Target, a hemerythrin-like domain-containing protein from Bacteria: MASPLTVHEHHHFEKATEALKQEHRIIEKVLGAVEKLTKSPGEIPVELWEKAIDFIRNFADKCHHLKEEGLLFPALEEHGIPREGGPIGMMLFEHEEGRGYVKAMVTALSHAQQDPQAARTELFQNARAYLRLLREHIAKEDQVLFEMVDSALTPEEHKKLLREFDEHEEKELGAGIHEKYLAIAKDLEDRLG
Starting design, a two-helix minibinder: SRRRRRLRFLIREIARVLRAIPRGFKEWKRTRSRRERRQIARELLVLMRAFDTLVRMRREAVR

Co-folded model of the target and the binder:
Amino acid sequence: MASPLTVHEHHHFEKATEALKQEHRIIEKVLGAVEKLTKSPGEIPVELWEKAIDFIRNFADKCHHLKEEGLLFPALEEHGIPREGGPIGMMLFEHEEGRGYVKAMVTALSHAQQDPQAARTELFQNARAYLRLLREHIAKEDQVLFEMVDSALTPEEHKKLLREFDEHEEKELGAGIHEKYLAIAKDLEDRLG
Amino acid sequence: SRRRRRLRFLIREIARVLRAIPRGFKEWKRTRSRRERRQIARELLVLMRAFDTLVRMRREAVR
């Protein structure tokens, strides 16, 4: 029974958008943990922030957003939705805006030992900006863009995307990496819930 | 206050835009023409850009 676990994230879905929506739910749980971190008193819990940022950079960005950018959005473009001057361009811009906030969070965290109060201020400010951006971003994808995808794509196109999602995850993150980041999300939820 | 009235206005306008998006999407689902779908997608972009602008204005109003 070779690793259908990495494949099973996508095998029981009929639609690529269902797989991505499930990932949105996992991302939202980590966003909830980050929100609680921004409200925590005392010293910066560096280990927890490092776990959250690792999840964001790898699961939310390299896994999830790159699948959208490299696979989902081009498939929708083939059906007549333009890359520029439409919803796809807005989503792409917001992905880059989010990367900017995450980079600022990483930089702020790297200074936590030398200047903990300045680091905390910058970390929390950028984390809160990221939270607002990404929650609204997910809502627009769930409510508008993914409905457009489902209306345009055939069942066969969905199956193809699901296979390509599996291939992307293996290529970019390697075997077992998806399970790693799901475990990180659960750990954050358990320790901050 | 002026700030409170402006925030209420922005919240209402955001809700109005978000209600309009499903209506545009319903029309997009109904048509089969690629040309018409592209036109409706551009109209949905206008609504999504309005959403983005209104949310940013709301964020600035709380400063």

Every structure and every binding effect described here is inferred by computation, not observed in an experiment.

## Variant 1: L18->V and L45->V

**Problem.** Position 18 lies in the binder's helix 1 and position 45 in its helix 2. Both leucines become valine, which is also greasy but one carbon shorter. How does the starting design respond?

**Solution.** With L18->V and L45->V together, predicted binding is improved, and the variant becomes the running best. L45 rests against the target's G85, G86, P87 and M90; V45 keeps only G86 and P87. L18 has no lasting target contact, and V18 lightly touches the target's Q143. Fewer contacts at 45 do not explain a gain, and the two replacements cannot be separated.

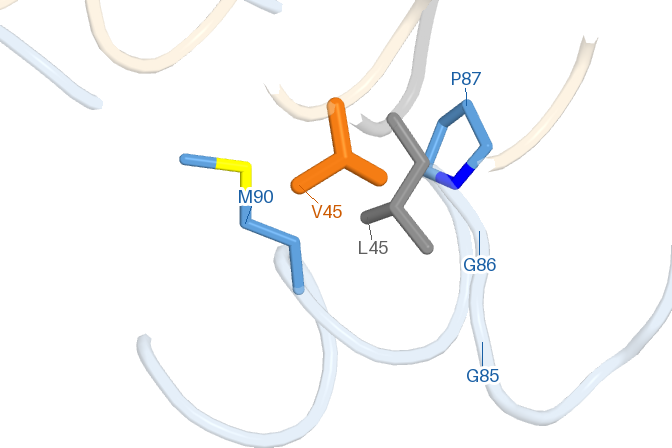
Close-up of L45->V, with the old side chain in gray, the new one in orange and the target's G85, G86, P87 and M90 in blue. Only one of the repeated predictions is pictured each time, with dashes for its possible hydrogen bonds; the discussion ignores those that don't recur across predictions.

## Variant 2: W28->N

**Problem.** W28 is a large aromatic residue in helix 1. This variant changes it alone, to the small, polar asparagine. Does the interface tolerate that?

**Solution.** W28->N leaves predicted binding reduced, so the running best stays as it is. W28 covers the target's H79, G80 and I81, a stretch running from a helix end into a loop. For N28 the model offers no placement reliable enough to read contacts from. A likely reason is that a small polar side chain cannot replace the broad nonpolar surface of tryptophan beside I81.

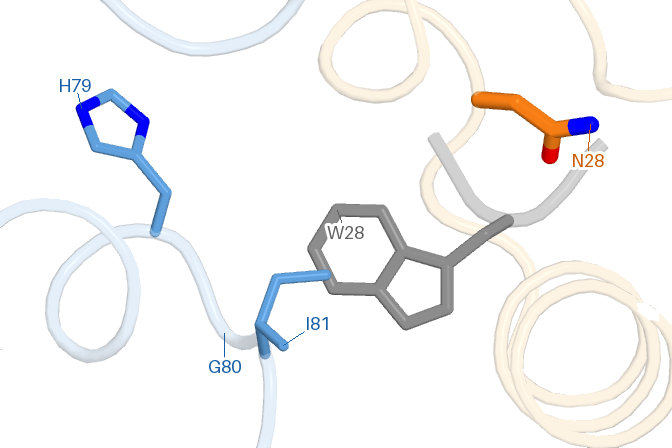
Close-up of W28->N, laid onto the earlier design's pose, with the target's H79, G80 and I81.

## Variant 3: P22->K

**Problem.** P22 sits within helix 1. Lysine, long and positively charged, takes its place, and nothing else changes. What should follow?

**Solution.** For P22->K, predicted binding is greatly improved, and K22 is carried forward. P22 has no steady target contact, whereas K22 lies along the target's E147. Elsewhere, the binder's D52 now meets the target's E136, R59 comes near the like-charged R135, and M48 loses M91. Proline fits poorly inside a helix, so its removal may matter at least as much as the new contact with an acidic residue.

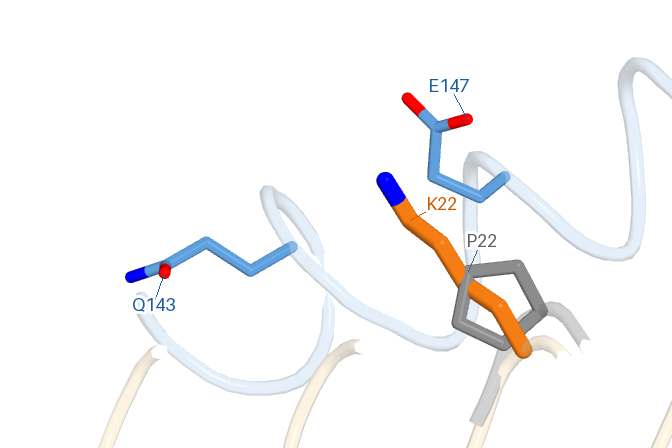
Close-up of P22->K, with the target's Q143 and E147.

## Variant 4: W28->Y, F51->L and R59->W

**Problem.** Three positions change at once: W28 in helix 1 becomes tyrosine, while in helix 2 F51 becomes leucine and R59 becomes tryptophan. Do the replacements add up to a better binder?

**Solution.** The trio W28->Y, F51->L and R59->W gives reduced predicted binding and is set aside. Y28 gains a hydrogen bond to the backbone of the target's G80 and still touches I81 and P82. L51 keeps K140 but gives up A139 and Q143. W59 stays against R135 but loses the salt bridge that R59 makes with E35. That lost charge pair may contribute, though the variant cannot say which replacement costs most.

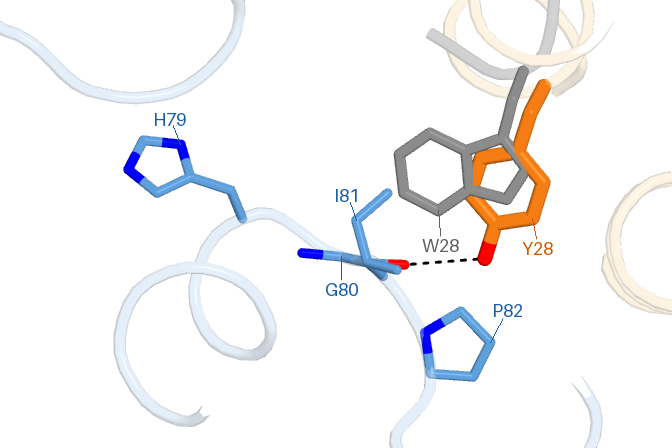
Close-up of W28->Y, with the target's H79, G80, I81 and P82.

## Variant 5: L44->M and R59->Y

**Problem.** Both positions are in helix 2. L44 becomes methionine, a similarly greasy but more flexible residue, and R59 becomes tyrosine, which is neutral and aromatic with a polar hydroxyl. What happens?

**Solution.** Predicted binding is improved by L44->M with R59->Y, and both enter the running best. M44 stays on the target's P87, as L44 did. R59 pairs with the target's E35 but also sits near the positive R135; Y59 forms hydrogen bonds to both. Losing the like-charge clash while keeping polar contacts is a plausible reason, although L44->M could share the credit.

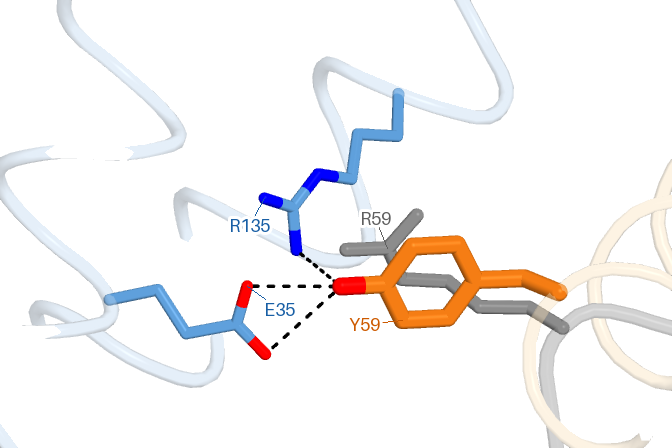
Close-up of R59->Y, with the target's E35 and R135.

## Variant 6: F25->W, V45->I and Y59->I

**Problem.** In helix 1, F25 becomes the larger tryptophan. In helix 2, V45 grows to isoleucine and Y59 becomes isoleucine, losing its hydroxyl. Is more greasy bulk useful?

**Solution.** F25->W, V45->I and Y59->I together leave predicted binding reduced, and none is kept. W25 holds the target's I81 and M148 and gains a hydrogen bond to S151. I45 touches G85 and G86 but no longer P87. I59 still lies on R135, yet both hydrogen bonds of Y59, to E35 and R135, are gone. Isoleucine cannot replace those polar links, which may be part of the cost.

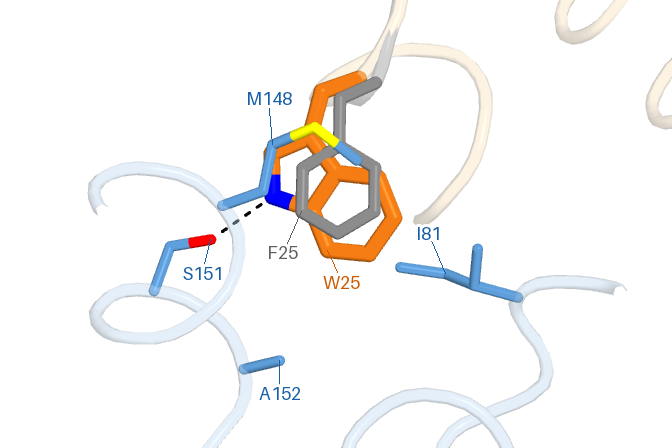
Close-up of F25->W, with the target's I81, M148, S151 and A152.

## Variant 7: K29->E and R49->K

**Problem.** K29 in helix 1 switches from positive to negative as glutamate. R49 in helix 2 becomes lysine and keeps its charge. How much does the pair matter?

**Solution.** Predicted binding is essentially unchanged with K29->E and R49->K, so the running best is retained. K29 has a hydrogen bond to the target's S151, while E29 makes only slight contact there. At 49, arginine and lysine alike graze M90. The hydrogen bond at S151 therefore seems to contribute little, unless the other replacement hides its loss.

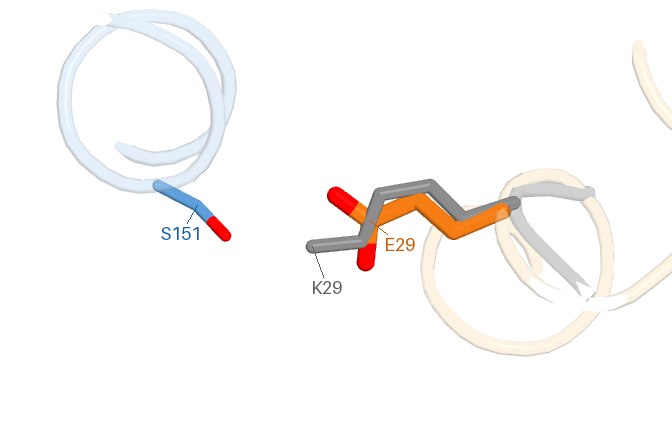
Close-up of K29->E, with the target's S151.

## Variant 8: W28->R, M48->Y and R63->N

**Problem.** W28 in helix 1 becomes a charged arginine, M48 in helix 2 becomes tyrosine, and R63, in the loop at the binder's end, becomes a neutral asparagine. Can the interface absorb all three?

**Solution.** W28->R, M48->Y and R63->N bring greatly reduced predicted binding, and the running best stands. Before the change, W28 covers the target's G80 and I81, M48 lies among P87, M90 and K140, and R63 sits near the like-charged K39. No dependable placement emerges for the new residues. Putting charge or polarity where two greasy side chains were is a likely problem, but the shares cannot be divided.

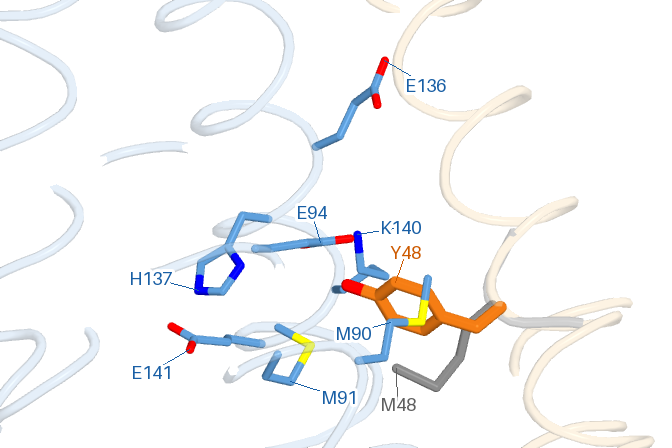
Close-up of M48->Y, laid onto the earlier design's pose, with the target's M90, M91, E94, E136, H137, K140 and E141.

## Variant 9: I14->Y and M48->F

**Problem.** I14, in helix 1, becomes tyrosine. M48, in helix 2, becomes phenylalanine, which is fully nonpolar but rigid. Does this pair do well?

**Solution.** With I14->Y and M48->F, predicted binding is greatly reduced, and neither is carried forward. Locally the contacts grow: Y14 gains a hydrogen bond to the target's Q143, and F48 adds M91 and V144 to P87, M90 and K140. Elsewhere K22 loses E147, F51 loses Q143 and V55 loses A139. The bulkier side chains may disturb their neighbours, so gains at the changed positions need not help overall.

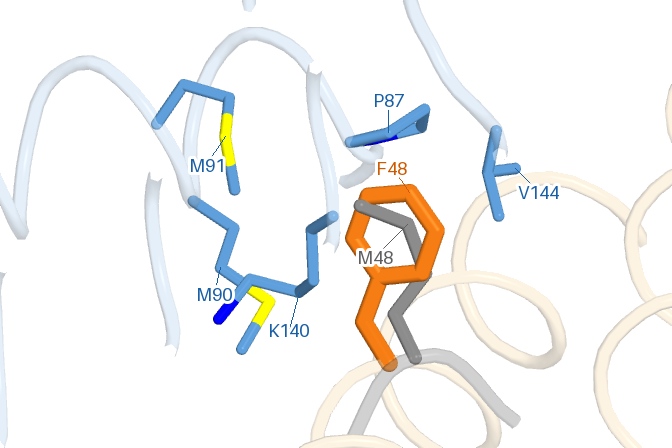
Close-up of M48->F, with the target's P87, M90, M91, K140 and V144.

## Variant 10: W28->R and M44->W

**Problem.** W28 in helix 1 becomes arginine, while M44 in helix 2 becomes tryptophan. Can an aromatic ring on one helix make up for losing one on the other?

**Solution.** W28->R plus M44->W leaves predicted binding greatly reduced, so both are dropped. R28 forms a hydrogen bond to the backbone of the target's G80 and touches P82, but loses I81. W44 reaches I81 as well as P87. Meanwhile K29, V45 and D52 lose contacts with S151, P87 and E136. Charge in place of a broad nonpolar surface at 28 is one plausible cause; M44->W may be another.

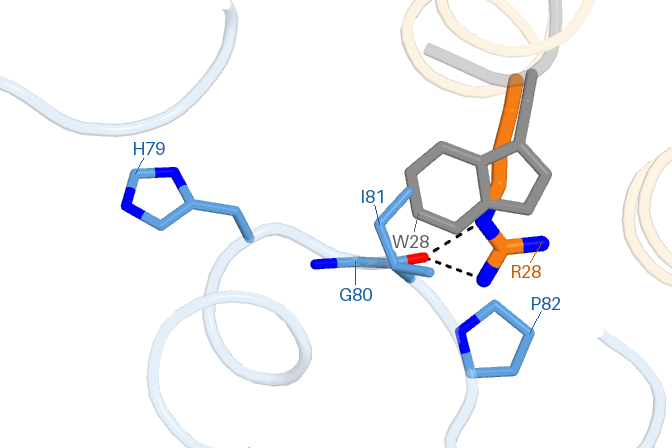
Close-up of W28->R, with the target's H79, G80, I81 and P82.

## Variant 11: A41->L

**Problem.** A41, a small residue in helix 2, is replaced alone by the larger, greasy leucine. Is there room for it?

**Solution.** A41->L gives improved predicted binding and joins the running best. A41 only skims the target's P82, G85, G86 and P87, while L41 settles firmly against P82 and P87. M44 gives up its contact with P87 in exchange. Since this is the only replacement, the gain belongs to it, and the extra nonpolar surface against two prolines is the likely reason.

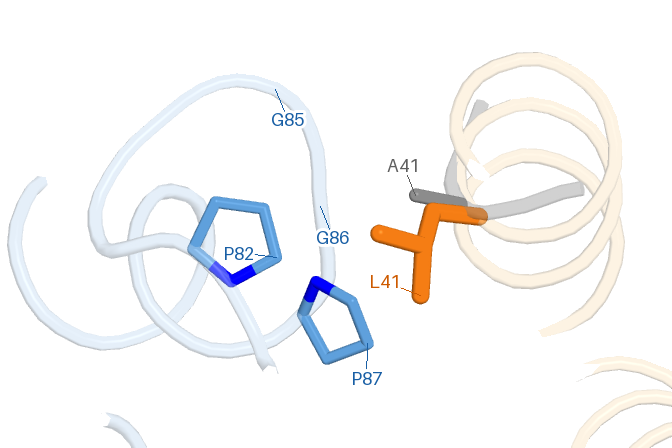
Close-up of A41->L, with the target's P82, G85, G86 and P87.

## Variant 12: V18->T and K22->N

**Problem.** Two helix 1 residues change: V18 becomes the similarly sized but more polar threonine, and K22 becomes the shorter, uncharged asparagine. Are the originals needed?

**Solution.** V18->T and K22->N leave predicted binding about where it was, and the running best does not change. V18 lightly touches the target's Q143 and V144; T18 keeps only Q143. K22 lies on E147, while N22 has no steady contact. This suggests that lysine's reach to E147 is not essential, and it fits the idea that losing proline was the larger benefit at 22.

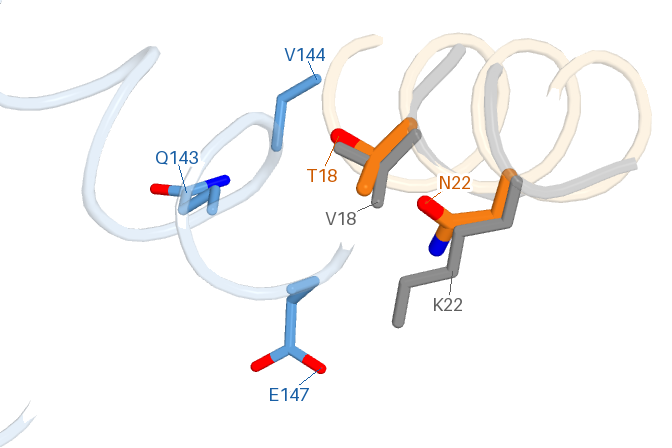
Close-up of K22->N and V18->T, with the target's Q143, V144 and E147.

## Variant 13: F25->Y, F51->Y and R58->Q

**Problem.** F25 in helix 1 and F51 in helix 2 each gain a hydroxyl as tyrosine. R58, also in helix 2, becomes the neutral glutamine. Does added polarity help?

**Solution.** F25->Y, F51->Y and R58->Q produce reduced predicted binding and are not kept. Position 25 still meets the target's I81 and M148, and position 51 still meets A139, K140 and Q143. Position 58 lacks a steady contact before and after. The one listed loss is L41's hold on P87. The hydroxyls may sit poorly in nonpolar surroundings, but the contacts do not settle it.

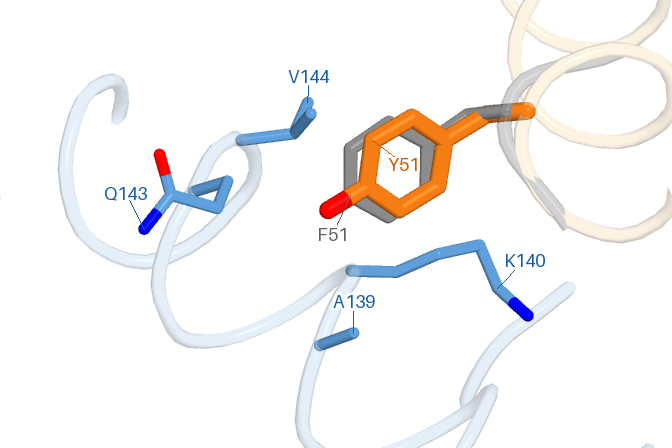
Close-up of F51->Y, with the target's A139, K140, Q143 and V144.

## Variant 14: V45->S and R49->H

**Problem.** In helix 2, V45 becomes the small, polar serine, and R49 becomes histidine. Which way does the balance tip?

**Solution.** Under V45->S and R49->H, predicted binding is reduced, and the running best holds. V45 sits on the target's G86 and P87, whereas S45 makes only faint contact around G85, G86, P87 and M90. H49 gains a firmer hold on M90, and L41 loses P87. Weaker nonpolar contact at 45 is the likelier cause, though the two replacements are not tested apart.

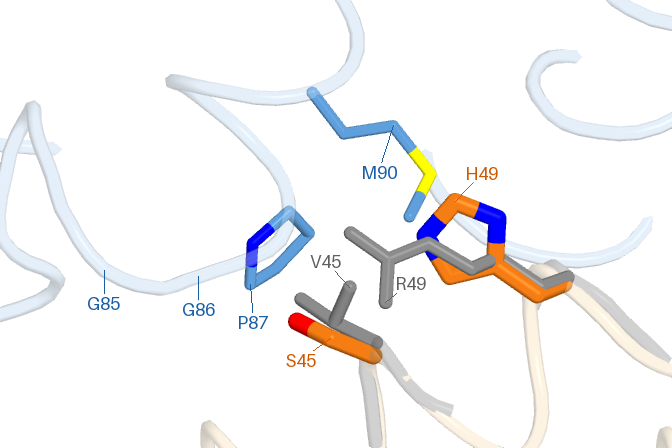
Close-up of V45->S and R49->H, with the target's G85, G86, P87 and M90.

## Variant 15: I11->D, I21->A and F51->L

**Problem.** Helix 1 changes twice, I11 to the acidic aspartate and I21 to the small alanine. In helix 2, F51 becomes leucine. What is the combined effect?

**Solution.** Predicted binding is improved by I11->D, I21->A and F51->L, and all three are carried forward. Position 11 has no steady target contact either way, and A21 stays on the target's V144 as I21 did. L51 keeps K140 but drops A139 and Q143, while V18 takes up Q143. Y59 loses its hydrogen bonds to E35 and R135. These contacts do not explain the gain, and no single replacement can claim it.

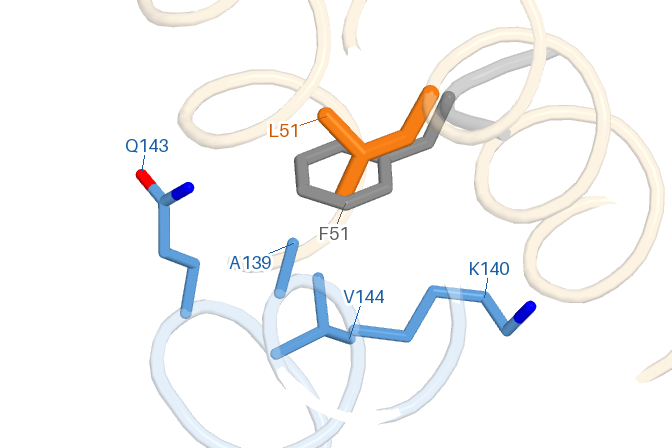
Close-up of F51->L, with the target's A139, K140, Q143 and V144.

## Variant 16: D52->S and R56->Q

**Problem.** Two charged helix 2 residues become neutral and polar: D52 turns to serine and R56 to glutamine. How much do their charges matter?

**Solution.** D52->S and R56->Q leave predicted binding much the same, so the running best remains. D52 has a salt bridge with the target's K140 but lies near the like-charged E94 and E136. R56 pairs with E136 but sits near R132. S52 keeps a hydrogen bond to K140, and Q56 still touches R132. Attractions and repulsions probably disappear together, roughly cancelling out.

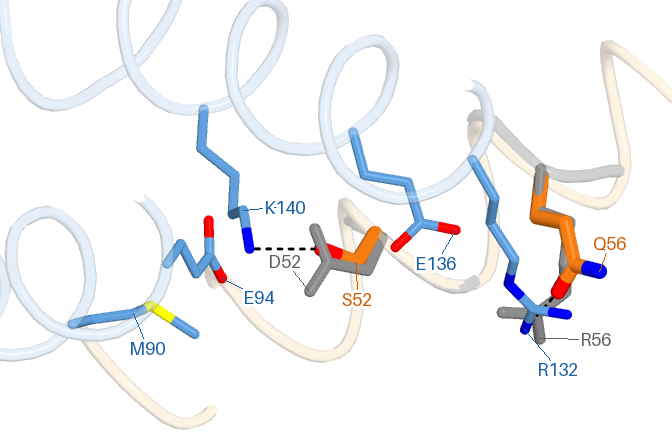
Close-up of D52->S and R56->Q, with the target's M90, E94, R132, E136 and K140.

## Variant 17: W28->F

**Problem.** W28 in helix 1 is now replaced alone by phenylalanine, a smaller but still aromatic and nonpolar residue. Is tryptophan itself required?

**Solution.** W28->F leaves predicted binding practically unchanged, and W28 stays in the running best. Both residues lie over the target's G80 and I81, and M44 regains P87. A nonpolar aromatic ring appears to be enough here, even without tryptophan's full size.

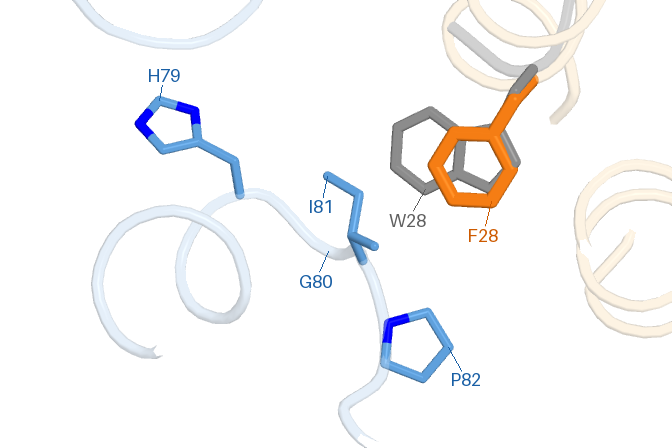
Close-up of W28->F, with the target's H79, G80, I81 and P82.

## Variant 18: R42->P, D52->L and R56->K

**Problem.** Three helix 2 residues change: R42 becomes proline, D52 becomes the greasy leucine, and R56 becomes lysine, keeping its positive charge. Does the helix still serve?

**Solution.** R42->P, D52->L and R56->K result in greatly reduced predicted binding, and the running best stays. R42 only brushes the target's G85, while D52 and R56 hold salt bridges with K140 and E136. The new residues have no trustworthy modelled placement. Proline tends to disrupt a helix, so R42->P is a reasonable suspect, but the variant does not isolate it.

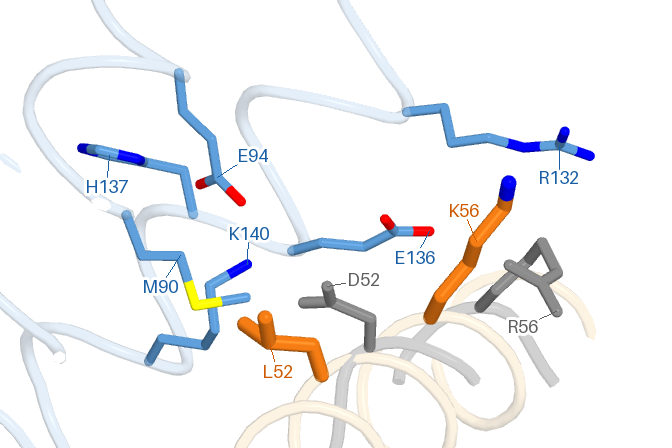
Close-up of D52->L and R56->K, laid onto the earlier design's pose, with the target's M90, E94, R132, E136, H137 and K140.

## The final design

The overall best is the running best from variant 15, with predicted binding greatly improved over the start: SRRRRRLRFLDREIARVVRAAKRGFKEWKRTRSRRERRQILREMVVLMRALDTLVRMRYEAVR

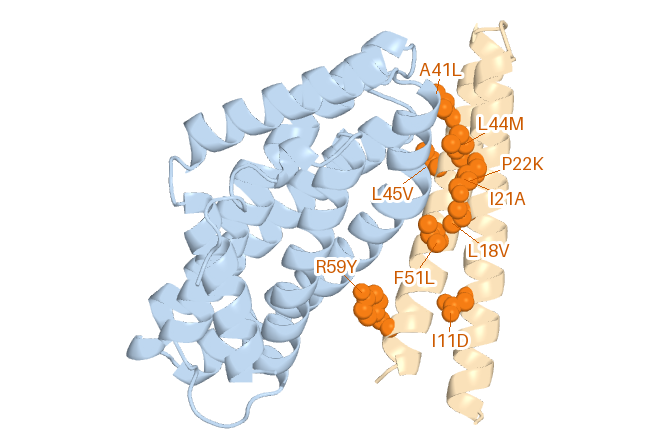
The whole final complex, with the target in pale blue, the binder in pale orange and the side chains that differ from the start as orange spheres.

## What this target wants from a binder

The predictions favor a nonpolar core spread over both helices. At 28, facing the target's G80 and I81, a nonpolar aromatic suits: W and F fare alike, N is worse, and Y and R lose in mixed variants. F25 is best kept beside I81 and M148, since W and Y both lose, though always in company.

On helix 2, leucine at 41 is a clear gain against P82 and P87. Valine at 45 is favored over the alternatives tried, and methionine at 48 over aromatics, but with other changes present each time. Leucine at 51 and tyrosine at 59 arrive in improved mixtures, so their own worth is uncertain.

Near the target's E94, R132, E136 and K140, charges at 52 and 56 can pair, yet neutral polar residues do as well. At 22, leaving proline matters more than choosing lysine. The main things to avoid are proline within a helix, charge at 28, and bulk added merely to collect contacts.